Student: What surface of the target does the binder cover?

Tutor: The target is a head decoration protein from Desulfosarcina. The helical minibinder covers a largely hydrophobic patch of strands and a short helix, bordered by loops bearing acidic residues. The structures and binding effects we discuss are plausible, but all are computed, not measured.

Student: Here is the target: MEVQDTEVVSQLIAGETHEMKPVTIASGAGELARGTVLGLVTASNQYNQHNPAGSDGTETARAILVGDVDATSEDVSALAYVLGKFRTSDLIWPGGITDTQKEAALLDLQDRGILVDTDWS

And the starting binder: SSYEEEYRRRRRKFVELMAEVVYKNVKKKGDTSLEKALKYFKNATKDLPRQPEAIELFKEIFRKVLERKRRQ

Predicted complex (target, then binder):
């Protein structure tokens, strides 16, 4: 039990290989939950939810939100994971994402050192 | 080192990073009180295990952040 609690915290807070950095979440992103897959708005260098159909830079998955934020009315400082190992169940994808789009996003994340493992059992 | 020791080390690093992020948010709003900072921290960490322990650590660390920023 205690070992399982420690592993859950390591996966969510910071695992042995996880790295976090401060980011700015763009005003208008709304309420985003921990585990949200993020893309970068290239014009502003601010982050928003990954949008596979977008054209502002957020169509490329780049980071994973560390904690809940509310960026509905203003930009917000937050932490994002930029390196580490995650389970598929740790991630929150945008609504309507197809399997093909998710596969592309996972490759984008892998290129940056963010590995997403499926359950081996 | 034990699993508990490693957990506490990782938690402290996380809370230190969060305290700086929270400071930026509350400073932007013009109210750097611990009360406002805790609102941000609690919302960001509401799904994390052992949140009450993380909250107590945050109070300690955020007060140190405030002291450092006031001296600057």
């Amino acid at each position: 039990m205690e070992v399982q609690d420690t592993e859950v915290v390591s996966q969510l807070i910071a695992g042995e290989t996880h790295e976090m950095k401060p980011v700015t979440i763009a005003s208008g992103a709304g309420e985003l939950a921990r585990g949200t897959v993020l893309g970068l708005v290239t014009a502003s260098n601010q982050y928003n939810q990954h949008n596979p159909a977008g054209s502002d830079g957020t169509e490329t998955a780049r980071a994973i939100l560390v904690g809940d934020v509310d960026a509905t009315s203003e930009d917000v400082s937050a932490l994002a994971y930029v390196l580490g190992k995650f389970r598929t169940s740790d991630l929150i994808w945008p609504g309507g994402i197809t399997d093909t789009q998710k596969e592309a996003a996972l490759l984008d994340l892998q290129d940056r050192g963010i590995l997403v493992d499926t359950d081996w059992s | 080192s034990s699993y508990e020791e490693e957990y506490r080390r990782r938690r402290r690093k996380f809370v230190e990073l969060m305290a700086e992020v929270v400071y930026k948010n509350v400073k932007k709003k013009g109210d750097t009180s611990l009360e406002k900072a805790l609102k941000y921290f609690k919302n960001a960490t509401k799904d994390l295990p052992r949140q009450p322990e993380a909250i107590e650590l945050f109070k300690e660390i955020f007060r140190k952040v405030l002291e450092r920023k006031r001296r600057q």

Mutations always refer to the binder. What does Leu17Val do?

Tutor: Leu17, in the first helix, rests on the target's Met20 and Leu79. The mutant is predicted to bind far worse, and no reliable pose emerges. Valine may be too short to reach them.

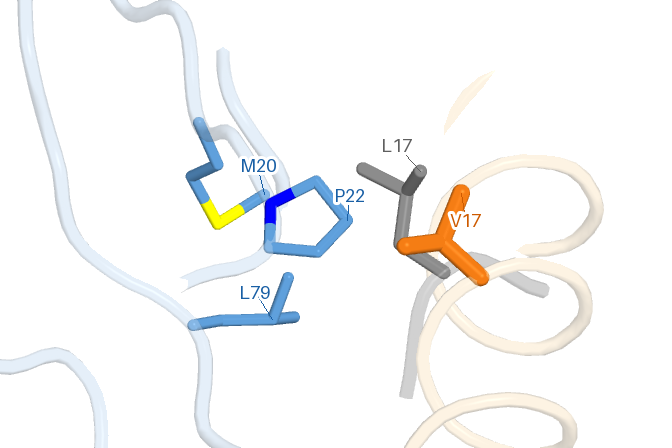
Leu17Val near target Met20, Pro22 and Leu79, with the old side chain gray, the new one orange and target residues blue. The close-ups each come from a single predicted structure, whose polar contacts are dashed; only those that persist from model to model count as bonds in the text.

Student: And Val21Ile, a turn along?

Tutor: Val21 sits against target Pro22, Ser77, Ala78 and Leu79. The modelled interface deteriorates sharply. Isoleucine keeps those neighbours, but the binder shifts, and its Arg10 loses a hydrogen bond to target Ala14 and a salt bridge to Glu16. There seems to be little room for an extra carbon.

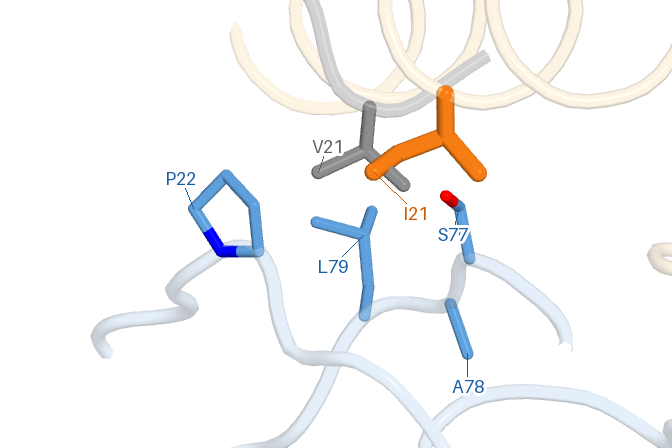
Val21Ile with target Pro22, Ser77, Ala78 and Leu79.

Student: What about Lys46Arg + Leu48Asp?

Tutor: In the loop after the second helix, Lys46 forms a salt bridge with target Asp68, and Leu48 touches target Ile13. This mutant ranks worse. Arginine keeps the bridge, but aspartate finds no lasting partner, the pose moves, and binder Arg10's bridge goes. Losing the hydrophobic contact could be responsible, though the mutations aren't separated.

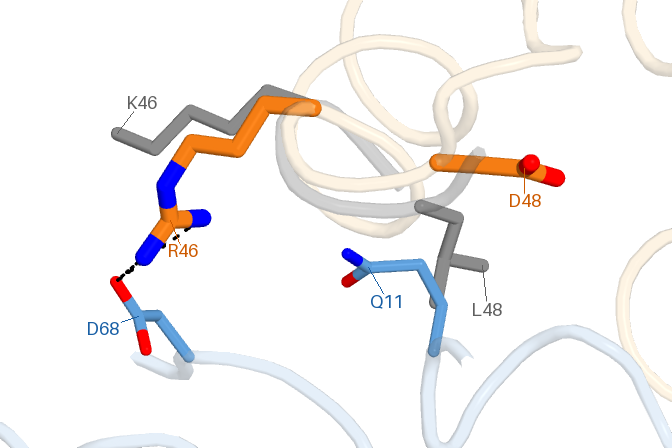
Lys46Arg + Leu48Asp near target Gln11 and Asp68, with the old binder overlaid on the new pose.

Student: How does Leu17Tyr fare?

Tutor: It replaces the leucine lying on target Met20 and Leu79, and is predicted to be deleterious. Tyrosine keeps only Leu79, while binder Arg10 loses its links to target Ala14 and Glu16. The ring probably fits less well.

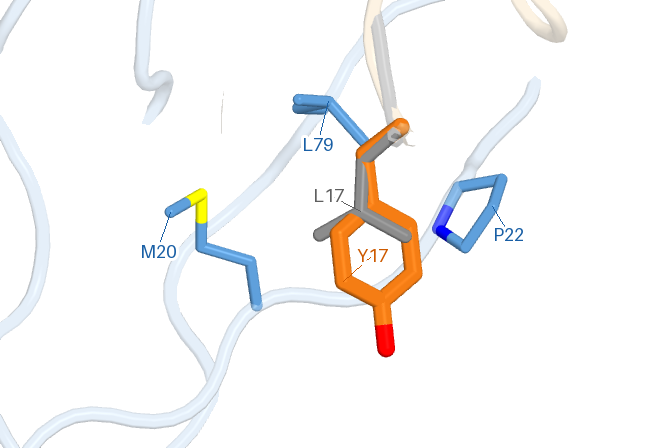
Leu17Tyr beside target Met20, Pro22 and Leu79.

Student: And Pro52Asp?

Tutor: Pro52, in the third helix, has no stable contact with the target. The modelled interface improves, making this the best design so far. Aspartate has no such contact either, and binder Arg10's hydrogen bond to target Ala14 disappears, so the contacts don't explain the gain.

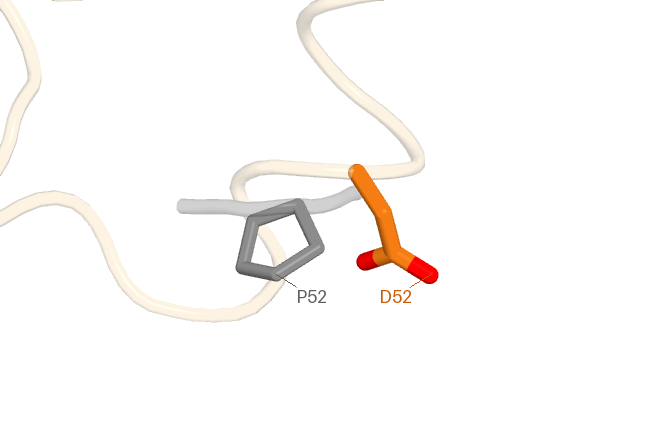
Pro52Asp, with no target residue near enough to draw.

Student: With Asp52 carried forward, what does Val21Lys + Lys24Glu do?

Tutor: Val21 occupies the site between target Pro22 and Leu79, and Lys24 leans on target Ser77. The pair ranks far worse, with no dependable pose. Burying lysine's charge would be costly, but Glu24 may contribute too.

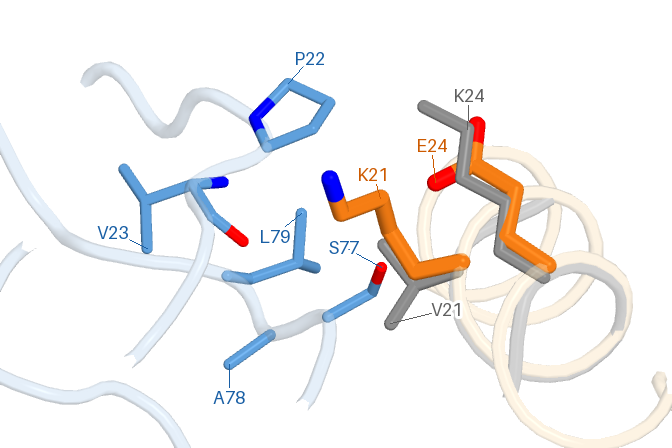
Val21Lys + Lys24Glu overlaid on the earlier pose, near target Pro22 and Ser77 to Leu79.

Student: What about Phe14Met?

Tutor: Phe14, in the first helix, spans target Leu12, Met20 and Leu79. Predicted binding is worse. Methionine retains only Met20 and the binder shifts, gaining some packing elsewhere but losing Lys46's salt bridge to target Asp68. A flexible chain may fill this space less well than a ring.

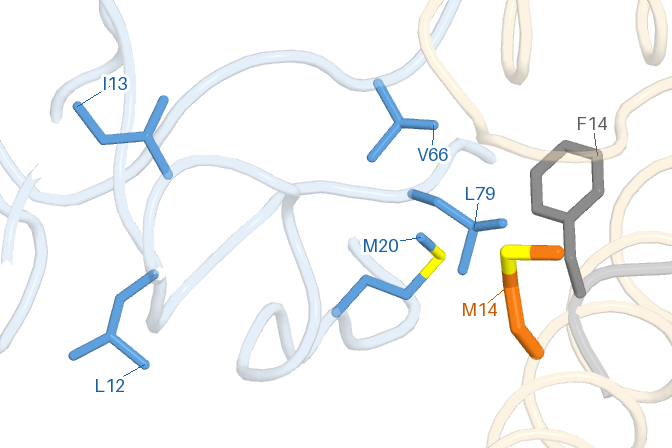
Phe14Met among target Leu12, Ile13, Met20, Val66 and Leu79.

Student: And Arg11Ser + Leu17Tyr?

Tutor: Here Arg11 has no persistent target contact, and Leu17 touches target Leu79. The modelled interface deteriorates greatly, leaving no trustworthy pose. Tyr17 was unfavorable alone, but on a different background, so serine's share is uncertain.

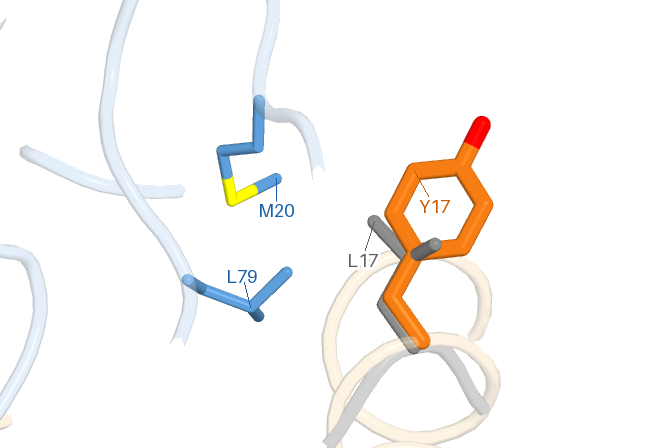
The Leu17Tyr mutation near target Met20 and Leu79.

Student: What happens with Phe62Tyr?

Tutor: Phe62, in the third helix, makes no lasting target contact. The mutant ranks worse. Tyrosine makes none either, yet the pose moves. Perhaps the hydroxyl disturbs the binder's own packing; the contacts can't tell us.

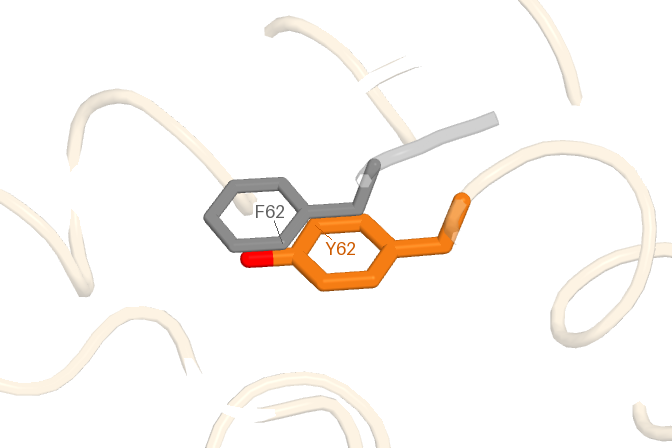
Phe62Tyr, with no target residue within drawing range.

Student: How about Val21Met + Asn25Tyr?

Tutor: Val21 nestles against target Pro22 and Ser77 to Leu79, while Asn25 hydrogen-bonds to Ser77's backbone. These mutations are predicted to be strongly deleterious, and the pose is uncertain. Both add bulk and the amide is lost, so either could be responsible.

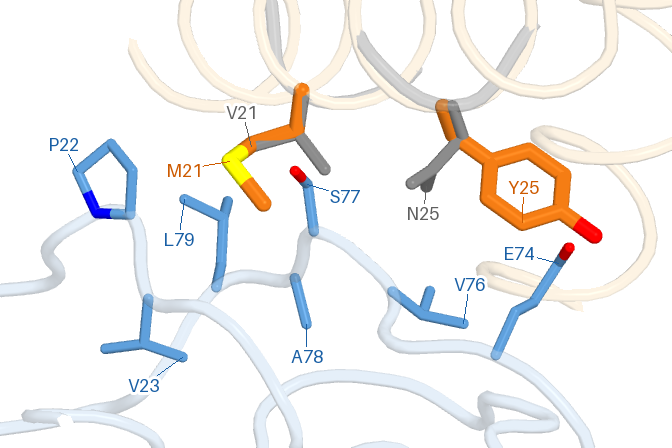
Val21Met + Asn25Tyr overlaid on the earlier pose, near target Pro22 and Val76 to Leu79.

Student: And Lys27Glu?

Tutor: Lys27 is in the first helix, without a steady target partner. The change is predicted to be neutral and isn't kept. Glutamate has no partner either, which probably explains why reversing the charge matters little.

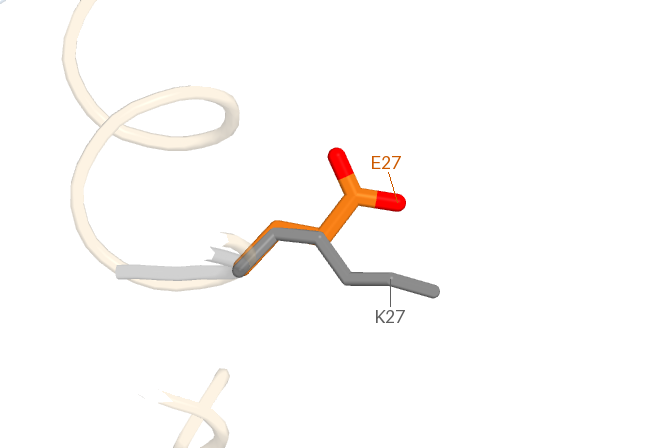
Lys27Glu, with no target residue close enough to show.

Student: What does Val21Glu + Asn25Thr do?

Tutor: It replaces the valine against target Pro22 and Leu79 and the asparagine bonded to target Ser77. It ranks far worse, and the binder cannot be placed reliably. Glutamate would bring charge into a hydrophobic site, and threonine may not reach the backbone.

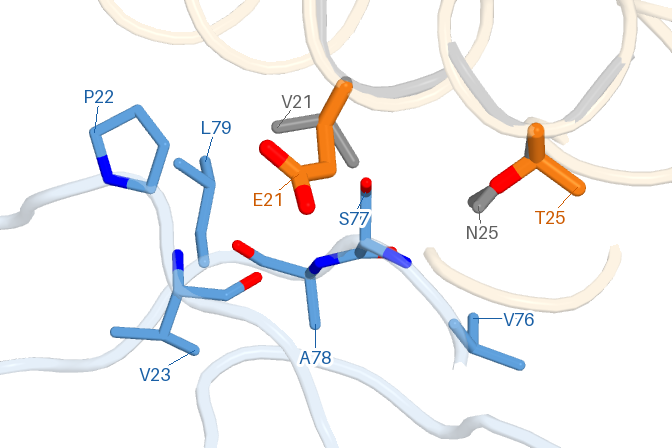
Val21Glu + Asn25Thr overlaid on the earlier pose, near target Pro22 and Val76 to Leu79.

Student: And Phe14Asn?

Tutor: That removes the ring covering target Leu12, Met20 and Leu79. The mutant is predicted to bind much worse, with no convincing pose. Small, polar asparagine presumably covers this hydrophobic patch even less well than methionine.

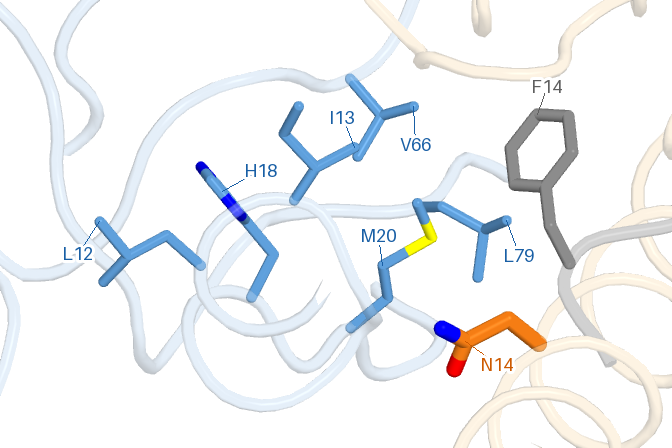
Phe14Asn near target Leu12, Ile13, Met20, Val66 and Leu79.

Student: What about Val22Ser + Lys24Val?

Tutor: Val22 has no regular target contact, and Lys24 lies against target Ser77. The modelled interface improves greatly, giving a new best design so far. Ser22 has no target partner, while Val24 keeps Ser77. In the second helix, Tyr40, Asn43 and Ala44 gain contacts with target Val76, Asp68 and Gly67 respectively, although binder Lys28 loses its salt bridge to target Asp75. The helices may settle more snugly, but neither mutation can be credited alone.

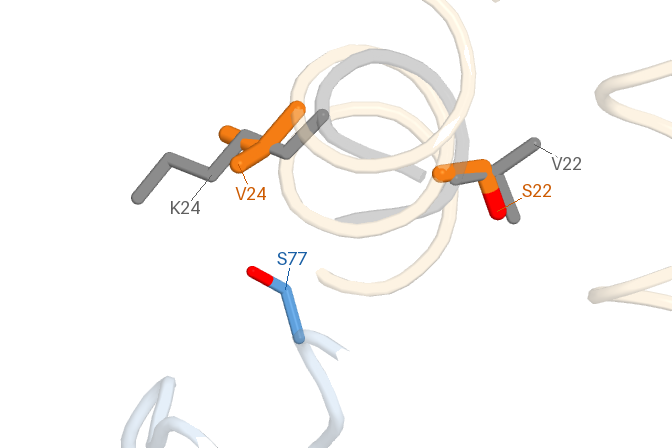
Val22Ser + Lys24Val with target Ser77.

Student: Keeping those alongside Asp52, what does Leu17Phe do?

Tutor: Leu17 again touches target Met20 and Leu79. The mutant ranks far worse. Phenylalanine holds Leu79 but trades Met20 for Pro22. With valine and tyrosine, this suggests that leucine's shape matters beyond its hydrophobicity.

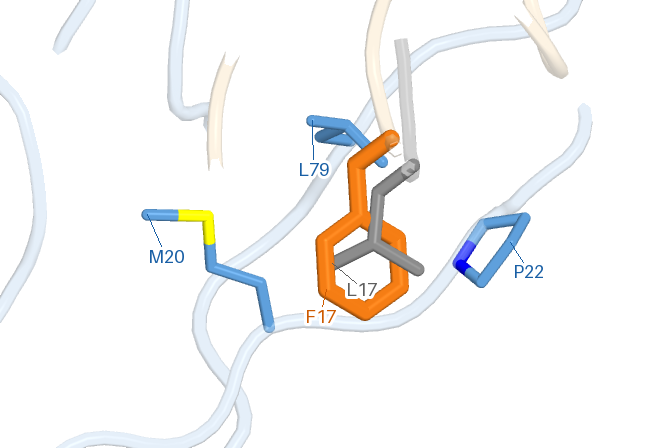
Leu17Phe beside target Met20, Pro22 and Leu79.

Student: And Val21Gln?

Tutor: Val21 still contacts target Pro22 and Ser77 to Leu79. Predicted binding is much worse, and no pose is dependable. Glutamine is longer and polar, probably a poor match for a site where even isoleucine seems too large.

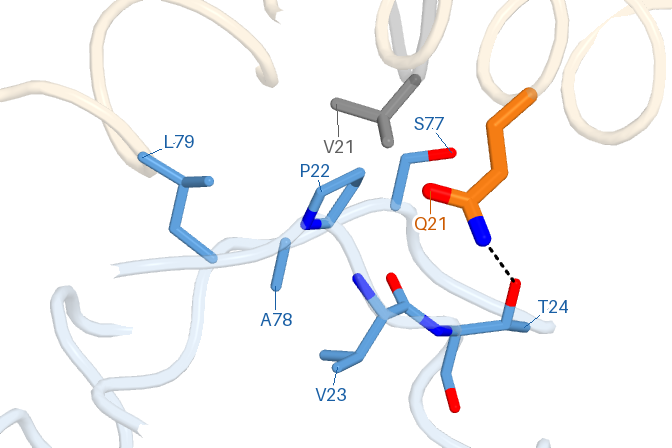
Val21Gln near target Pro22 to Thr24 and Ser77 to Leu79.

Student: How does Arg10Gln + Asn25Leu fare?

Tutor: Arg10 now rests on target Ile13 and Gly15, and Asn25 bonds to target Ser77's backbone. The modelled interface deteriorates severely, without a reliable pose. Leucine's side chain cannot make that hydrogen bond, a possible cause, though glutamine changes alongside it.

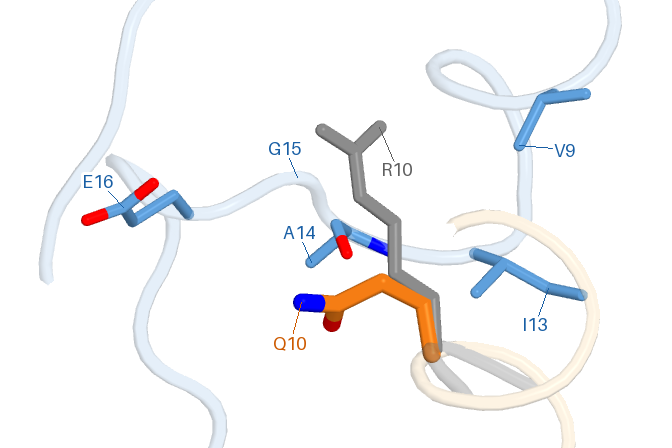
Arg10Gln overlaid on the earlier pose, near target Val9 and Ile13 to Glu16.

Student: What about Arg10Asn?

Tutor: Starting from the same contacts with target Ile13 and Gly15, the ranking is essentially unchanged, and Arg10 stays. Asparagine only grazes them, so arginine seems dispensable here. That points toward Asn25Leu in the previous mutant, without proving it.

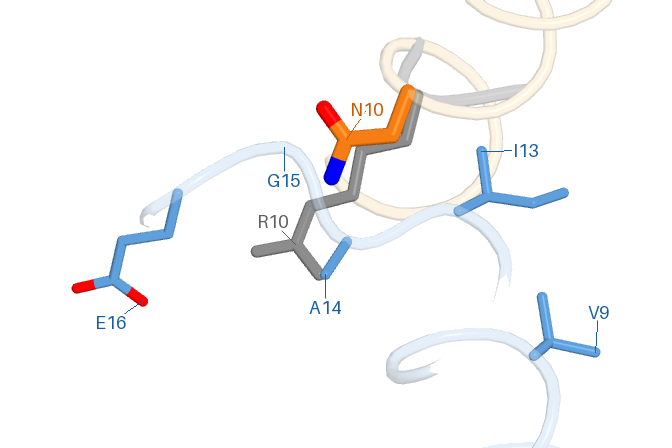
Arg10Asn near target Val9 and Ile13 to Glu16.

Student: And Phe14Met + Ala44Asn?

Tutor: Phe14 lies on target Met20 and Leu79, and Ala44 on target Gly67. The pair is predicted to be highly deleterious. Methionine touches Leu12, Ile13 and Met20 but not Leu79; asparagine keeps Gly67 and bonds to target Asp68's backbone. Meanwhile, binder Met18, Tyr40 and Asn43 lose their packing on target Leu79, Val76 and Asp68. The new contacts apparently don't compensate, and the blame may be shared.

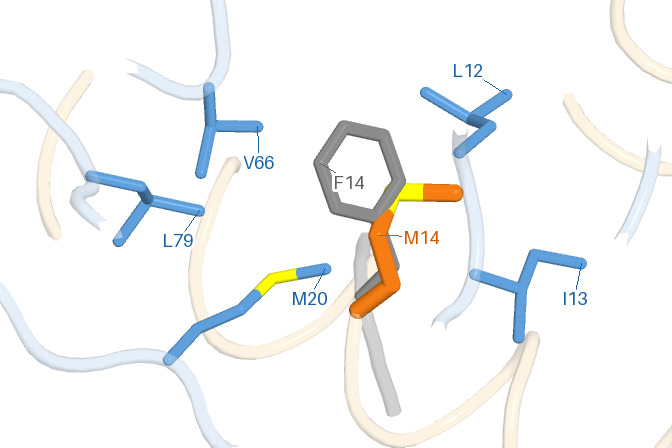
The Phe14Met mutation among target Leu12, Ile13, Met20, Val66 and Leu79.

Student: Which design is best overall?

Tutor: The one with Val22Ser + Lys24Val + Pro52Asp, which is predicted to bind far better than the start, with a confidently modelled interface: SSYEEEYRRRRRKFVELMAEVSYVNVKKKGDTSLEKALKYFKNATKDLPRQDEAIELFKEIFRKVLERKRRQ

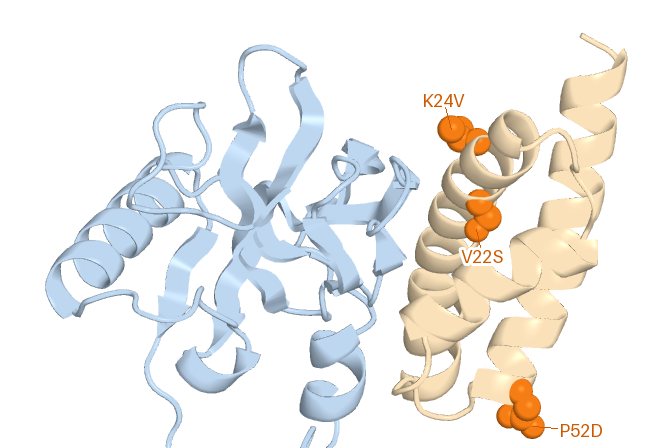
The final complex, with the target pale blue, the binder pale orange and side chains that differ from the start as orange spheres.

Student: So what does this target want from a binder?

Tutor: The predictions favor a closely fitted hydrophobic stripe over target Met20, Pro22 and Leu79: phenylalanine at binder position 14, leucine at 17 and valine at 21, with Met18 alongside. They favor keeping Asn25 for the backbone of target Ser77, though it is never changed alone, and pairing Ser22 with Val24, plus Asp52 away from the interface.

At the rim, the best model has binder Lys29 and Lys46 meeting target Glu74 and Asp68, Tyr40 on Val76, Ala44 on Gly67, and Leu48 on Leu12 and Ile13. Binder positions 10 and 27 look more tolerant. The predictions argue against replacing the ring at 14 with a flexible or polar chain, putting a shorter or aromatic residue at 17, and placing anything larger or more polar than valine at 21.